# Mutating a minibinder against HypA

The target is the bacterial hydrogenase maturation factor HypA.

Target sequence: MHEISLAGSVIDLIEAAAAREGFSRVRQVRCEIGELACVEVDALRTAFAAASKESCAAGAELEIITIAGEGVCPQCRVPVPMPSLYELCPLCGERPLEVRCGTEMRVKDLVVE

Starting binder sequence: RVVDLPSLYVLPIPDENGDIAKVKGIISPAGEILSIEVLDYASEALRRRALREGLARLERIARRIRQ

Structure prediction before any mutation:
Amino acid sequence: MHEISLAGSVIDLIEAAAAREGFSRVRQVRCEIGELACVEVDALRTAFAAASKESCAAGAELEIITIAGEGVCPQCRVPVPMPSLYELCPLCGERPLEVRCGTEMRVKDLVVE
Amino acid sequence: RVVDLPSLYVLPIPDENGDIAKVKGIISPAGEILSIEVLDYASEALRRRALREGLARLERIARRIRQ
């Protein structure tokens, strides 16, 4: 459900860039999606395909680069894999992990014609 | 050729009950926050918290871009 709204936002950004930069066709949209961002990649691909159909991005490839979740324990100070937002430090078991990366979805750039 | 865009960010903001709000933000290549919106909140209290925390996170991201 959110993926439809996210795809629409991406298309809006692309269309604004087309007006500003003067391109008319997009070959590829490159995105980074964090493991902890709670975005379903397959749903996003489907939503993007639908949202792009009447835009300059129709038929464009959506390249998704998955970014692993990492956290750091404020006590142990060691980066560790973080599979979910509610993790305690696996080394000491005493402190919640602070997210270091992997919580964001980011449109990186476009390849245009 | 490669064209840069304003970046779209989706930031999950969990609460103590396990509910998660999402903050959608757009930041320009120059590090300016262009928009912020809270999605998927279970309550008005979570929406207000997510807005506050999400904005703080977006501001930190924006500052890094400007450096």

All structures and outcomes here are computed predictions, and none has been tested by experiment.

## 1. Position 12

The first mutant, P to V at position 12, comes out level with the starting design in the prediction. In the binder's second strand, proline rests against target A37, L85 and T103. Valine contacts A37 and C38 and makes a backbone hydrogen bond with T103, plausibly through the amide hydrogen that proline lacks. The binder also gains hydrogen bonds to target Y86, but its P6 leaves target L13 and its K24 leaves target L6. These changes may cancel, and the starting design remains the incumbent, the best so far.

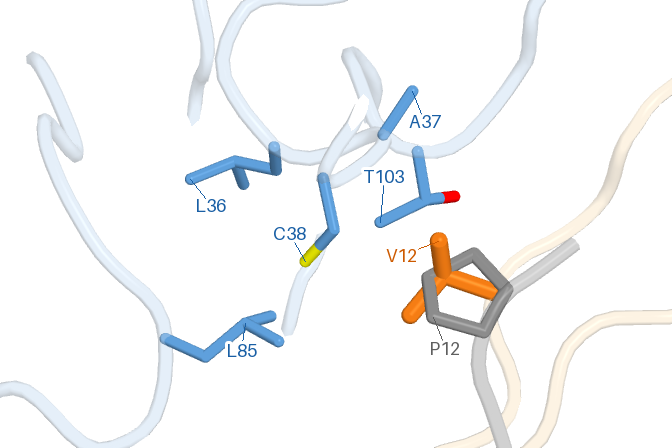
P to V at position 12, with the old side chain gray, the new one orange, and target residues including A37, C38 and T103 blue. Only one of the repeated predictions is pictured each time, with dashes for its possible hydrogen bonds; the text goes by what most predictions agree on, which may be fewer bonds.

## 2. Position 3

V to A at position 3, in the first strand, is computed to be neutral and is not kept. Valine lies against target F23 and V112 and pairs its backbone with target L110, whereas alanine only grazes target K108 and D109. Binder V2 takes over the abandoned contacts, so the strand appears to compensate by sliding along one residue.

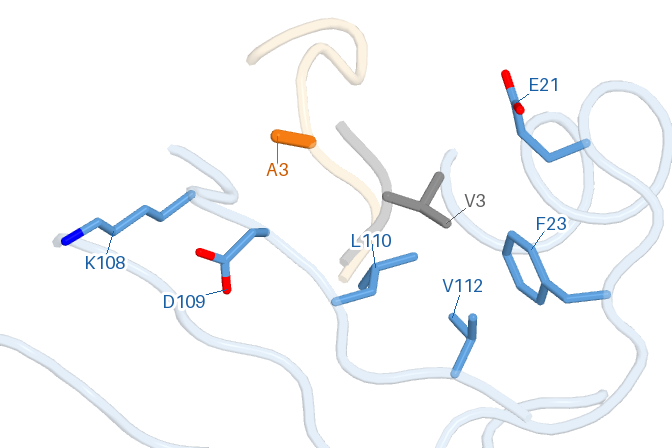
V to A at position 3, with target F23, D109, L110 and V112.

## 3. Position 8

With L to N at position 8, the design comes out behind the incumbent in the prediction. The second-strand leucine sits against S9 on a target helix. The mutant cannot be placed reliably on the target, so asparagine's contacts are unknown. One possibility is that this site needs a nonpolar side chain.

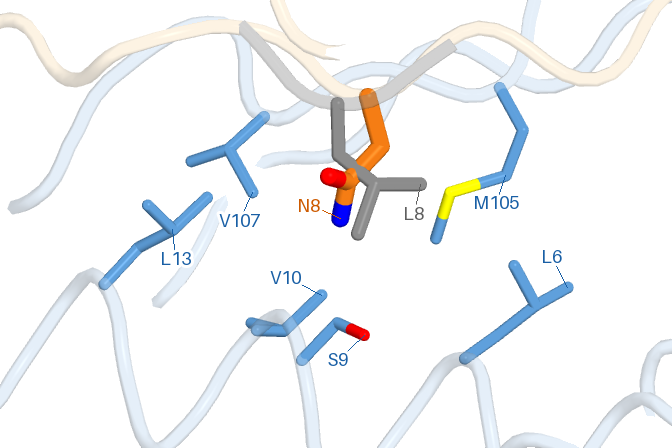
L to N at position 8, near target L6, S9 and V107.

## 4. Positions 15 and 20

Together, D to S at position 15 and I to L at position 20 are computed to be neutral, leaving the incumbent in place. Binder D15 brushes target Y86, while serine finds no lasting partner. Binder I20 lightly touches target C38, L85 and Y86, and leucine reaches only C38. These loop contacts are faint to begin with, which may be why the losses matter little.

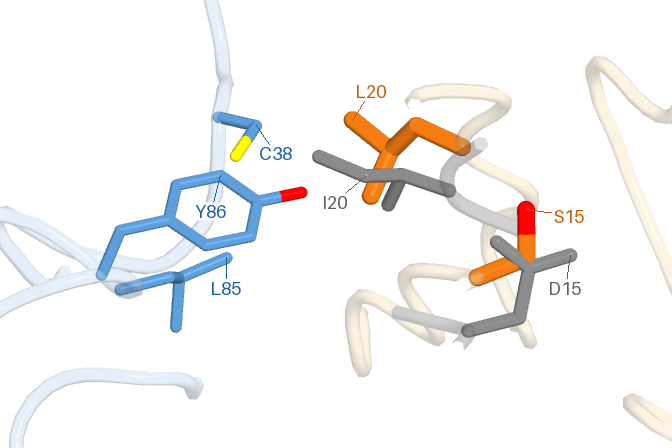
D to S at position 15 and I to L at position 20, with target C38, L85 and Y86.

## 5. Position 40

D to E at position 40 ties with the incumbent in the prediction and is set aside. Aspartate, in the fourth strand, rests against target H2 and hydrogen-bonds to it. The longer glutamate keeps the charge and the contact but loses the bond, while binder P12 gains contact with target C38. That bond seems dispensable.

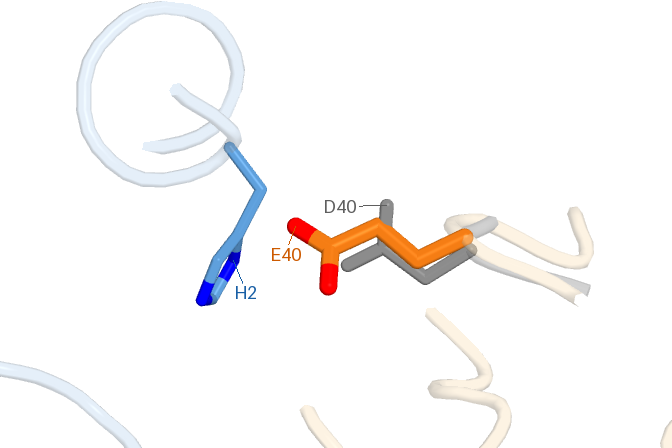
D to E at position 40, beside target H2.

## 6. Positions 1 and 12

Combining R to Q at position 1 with P to V at position 12 is computed to be neutral, so neither is adopted. Glutamine preserves arginine's contact and backbone pairing with target V112 but drops its hydrogen bond to the backbone of target E21. Valine again pairs with target T103 and trades target L85 for C38. Elsewhere, binder L5 reaches target I14 and binder P6 leaves target L13.

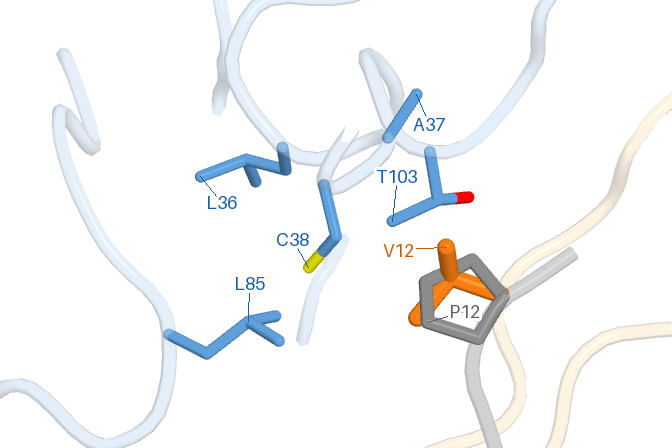
P to V at position 12, among target A37, C38, L85 and T103.

## 7. Position 6

P to D at position 6 comes out ahead in the prediction, and this mutant becomes the incumbent. Proline, in the loop between the first two strands, leans on target L13. Aspartate only skims target L13 and R20, though its charge complements the arginine.

The clearer gains lie elsewhere: binder L8 meets target V107, binder Y9 hydrogen-bonds to target R106, and the backbone of binder D15 bonds to target Y86. Binder K24 does lose contact with target L6. Removing the rigid proline may let the second strand settle more closely along the target.

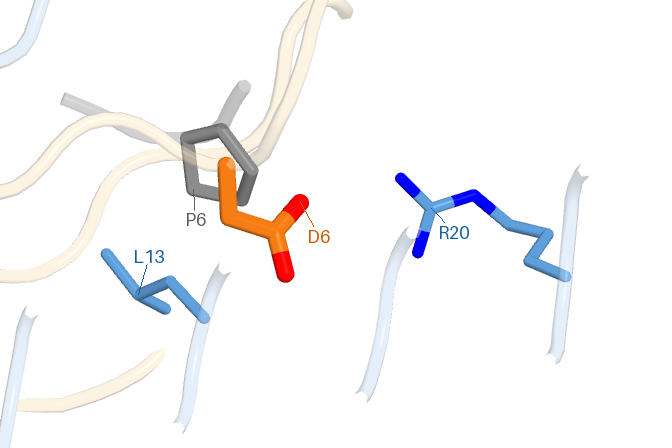
P to D at position 6, with target L13 and R20.

## 8. Position 40

The mutation D to W at position 40 is computed to be unfavorable and is dropped. Like aspartate, tryptophan touches target H2 and hydrogen-bonds to it, so local contacts do not explain the result. Farther away, binder Y9 gains contact with target E104, but binder S7 and L8 lose interactions with target V107. The bulky ring may shift how the binder sits.

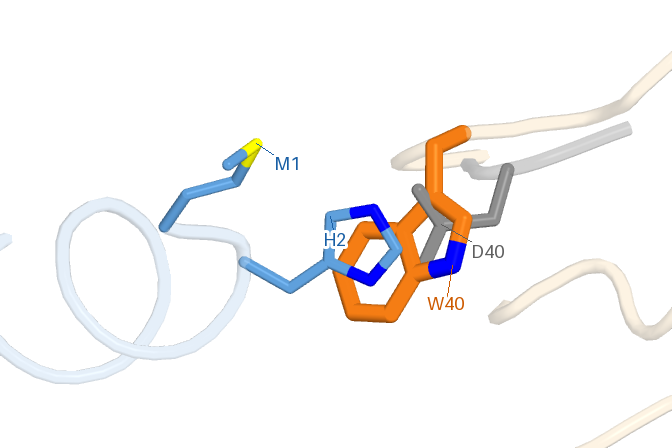
D to W at position 40, beside target M1 and H2.

## 9. Position 18

G to S at position 18 puts the mutant behind the incumbent in the prediction. Glycine, in the third strand, makes glancing contact with target Y86, and serine makes none that persists. So small a difference hardly explains the outcome. Glycine may permit a backbone shape that serine adopts less easily.

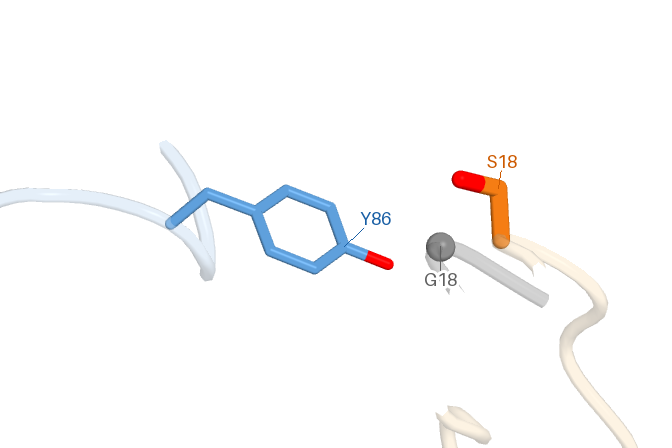
G to S at position 18, near target Y86.

## 10. Position 9

Y to E at position 9 is computed to be strongly unfavorable, and tyrosine stays. From the second strand, it lies along target R106 and hydrogen-bonds to it. Glutamate might seem a natural partner for arginine, yet the mutant has no dependable modelled position on the target. Loss of the aromatic surface, or repulsion from nearby target E104, could be responsible.

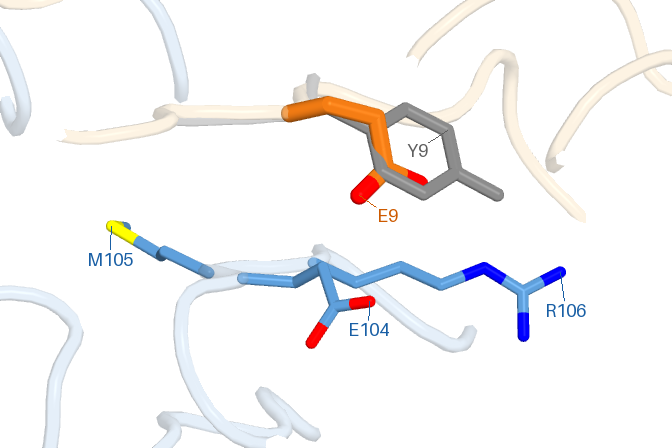
Y to E at position 9, with target E104, M105 and R106.

## 11. Positions 22 and 29

The mutant carrying K to Q at position 22 and P to L at position 29 comes out ahead in the prediction, and both mutations enter the incumbent. The third-strand lysine touches target C38 and bonds to its backbone, whereas glutamine only brushes target H2, A37 and C38. The loop proline has no consistent target partner, and leucine just reaches target R20.

Meanwhile, binder V3 meets target E21, the backbone of binder D4 bonds to target R20, and binder L5 meets target I14. A better-seated N-terminal segment may explain the gain, but neither mutation can be credited alone.

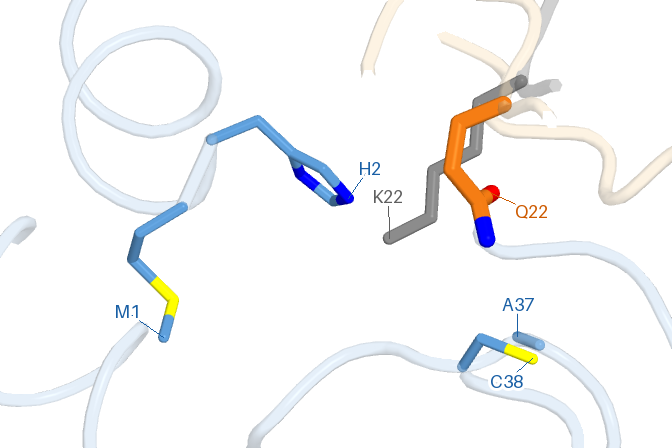
K to Q at position 22, with target H2, A37 and C38.

## 12. Position 3

V to P at position 3 comes out far behind the incumbent in the prediction. Valine nestles among target E21, F23 and V112 and pairs with the backbone of target L110. Proline manages only a faint touch on target D109, and binder R1 and L5 lose interactions too. Lacking an amide hydrogen, proline probably disrupts strand pairing, and binder V2 does not step in as it does with alanine.

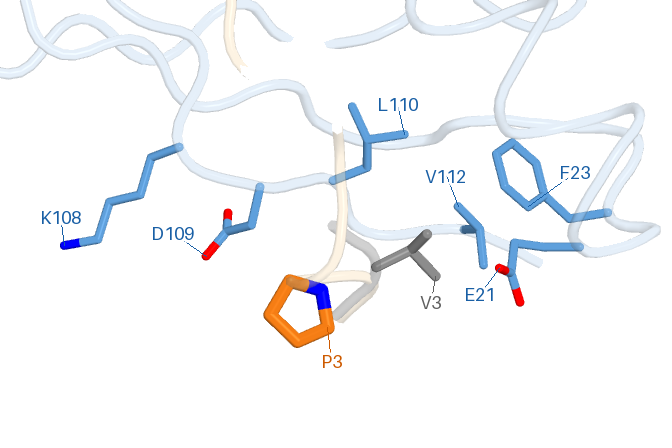
V to P at position 3, with target E21, F23, L110 and V112.

## 13. Positions 3 and 22

Pairing V to E at position 3 with Q to L at position 22 is computed to be strongly unfavorable, and both are discarded. Glutamate gives up valine's contacts and lands near the similarly charged target D109. Binder V2 takes over at target F23 and L110, and binder R1 moves from target V112 to V111, suggesting another slide. Leucine replaces glutamine's light contacts with a firmer one on target H2. Charge repulsion could explain why this slide fares worse than alanine's, although leucine's share is unknown.

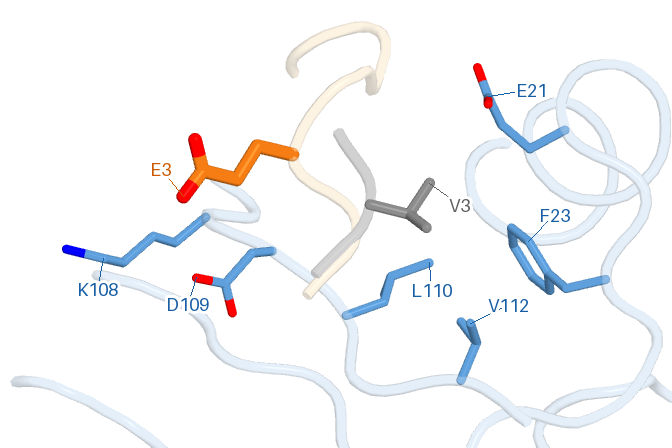
V to E at position 3, with target F23, D109 and L110.

## 14. Position 11

The prediction is essentially unchanged by L to M at position 11, so leucine stays. Both side chains lie against target E104, suggesting that either nonpolar chain serves. New interactions of binder P12 and Q22 with target C38 bring no clear advantage.

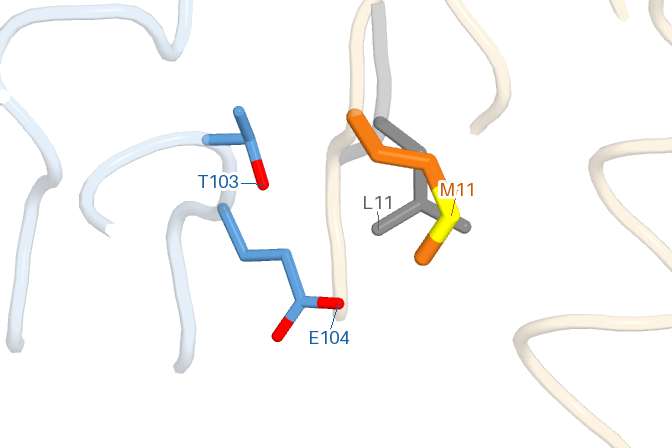
L to M at position 11, beside target T103 and E104.

## 15. Position 24

A charge reversal, K to E at position 24, comes out behind in the prediction and is not kept. Both residues hydrogen-bond from the third strand to target S9, but only lysine, with its longer hydrocarbon stem, also contacts target L6. Binder D4, L5 and S7 lose interactions with target R20, I14 and V107, respectively, so the cost may be spread across the interface.

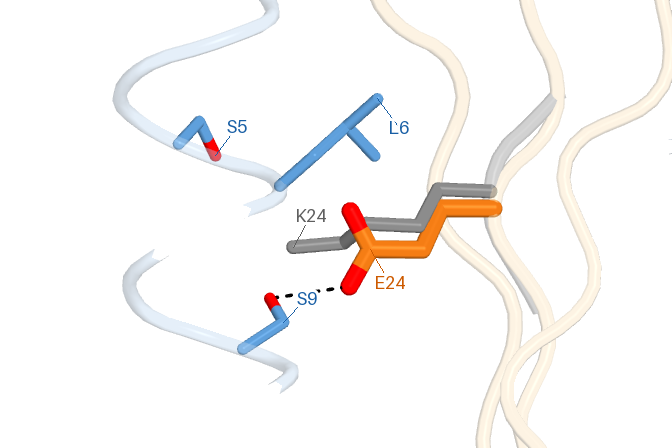
K to E at position 24, with target S5, L6 and S9.

## 16. Positions 8 and 20

L to V at position 8 with I to Q at position 20 is computed to be unfavorable, and the incumbent stands. Valine retains leucine's backbone pairing with target V107 and adds contacts with target S9, V10 and L13. Binder D6, S7 and K24 also gain interactions. However, isoleucine in this incumbent rests against target L85 and Y86, while glutamine only grazes target C38 and L85. Losing that hydrophobic contact may outweigh the gains, but the two mutations' effects cannot be separated.

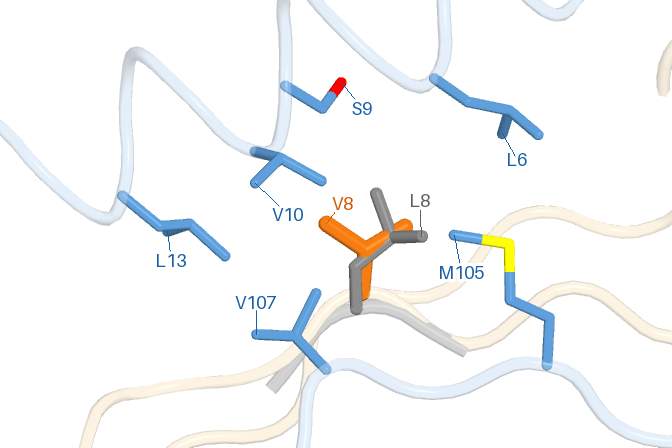
L to V at position 8, among target S9, V10, L13 and V107.

## 17. Position 39

L to Y at position 39 comes out even in the prediction and is not carried forward. Either side chain reaches from the fourth strand to lie against target H2, and tyrosine's ring and hydroxyl find no additional partner.

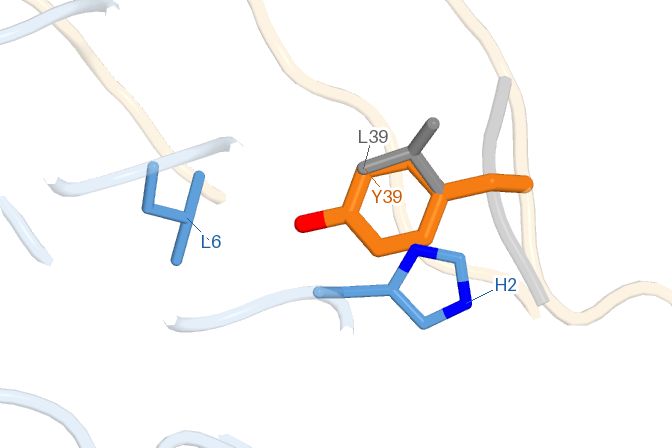
L to Y at position 39, near target H2 and L6.

## 18. Position 12

On the current incumbent, P to V at position 12 is computed to be favorable and is kept. Valine retains proline's contacts with target A37 and T103, exchanges target L85 for C38, and adds the backbone bond with T103. Binder Q22 gains a hydrogen bond to the backbone of target C38, while binder D40 loses its bond to target H2.

The same mutation is neutral in mutants 1 and 6, so its value appears to depend on the changes adopted since. In both, binder P6 loses contact with target L13, a possible cost that no longer applies, and neither has Q22.

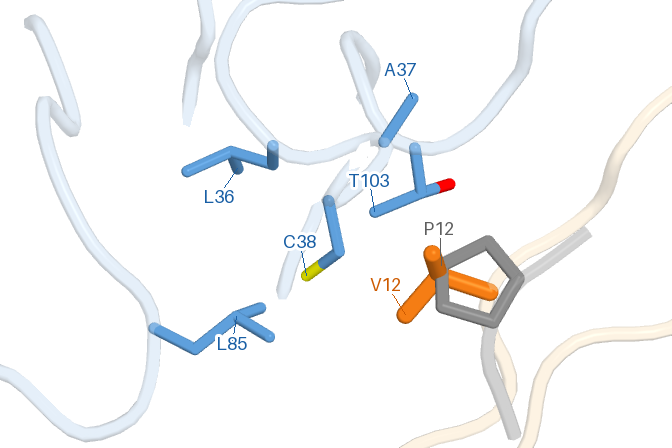
P to V at position 12, with target A37, C38, L85 and T103.

## The final design

The best design combines P to D at position 6, P to V at position 12, K to Q at position 22 and P to L at position 29. It comes out far ahead of the start in the prediction, with a confidently modelled interface.

Final binder sequence: RVVDLDSLYVLVIPDENGDIAQVKGIISLAGEILSIEVLDYASEALRRRALREGLARLERIARRIRQ

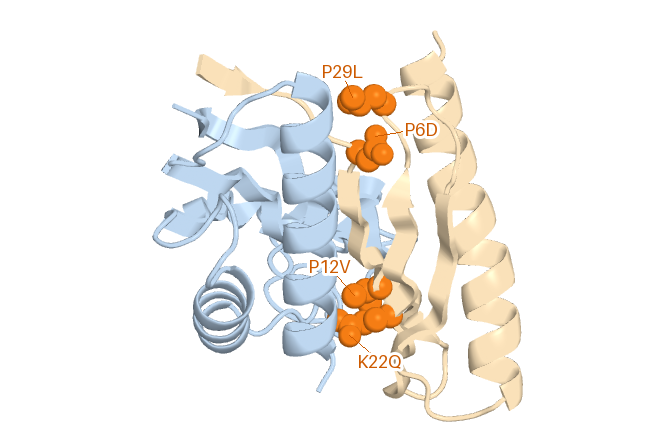
The final complex, with the target pale blue, the binder pale orange, and side chains that differ from the start as orange spheres.

## What HypA wants from a binder

The predictions favor a binder that pairs its backbone along the target from T103 to V112. Binder R1, V3, L8, V10 and V12 bond with target V112, L110, V107, M105 and T103, respectively.

Along this stretch, they favor mostly nonpolar binder side chains: a small one at position 3 near target F23, leucine at 8, and leucine or methionine at 11. Tyrosine at 9 offers target R106 both a ring and a hydrogen bond. Aspartate is preferred to proline at 6, as is valine at 12 once the other mutations are present.

Elsewhere, they favor keeping binder G18, binder K24 against target L6 and S9, and probably a hydrophobic residue at 20 near target Y86. Binder Q22 and L29 are supported only as a pair. Beside target H2, binder position 39 accepts leucine or tyrosine, and 40 accepts either acidic residue.

The predictions argue against proline at 3, asparagine at 8, glutamate at 9 or 24, tryptophan at 40, and probably a negative charge at 3 near target D109.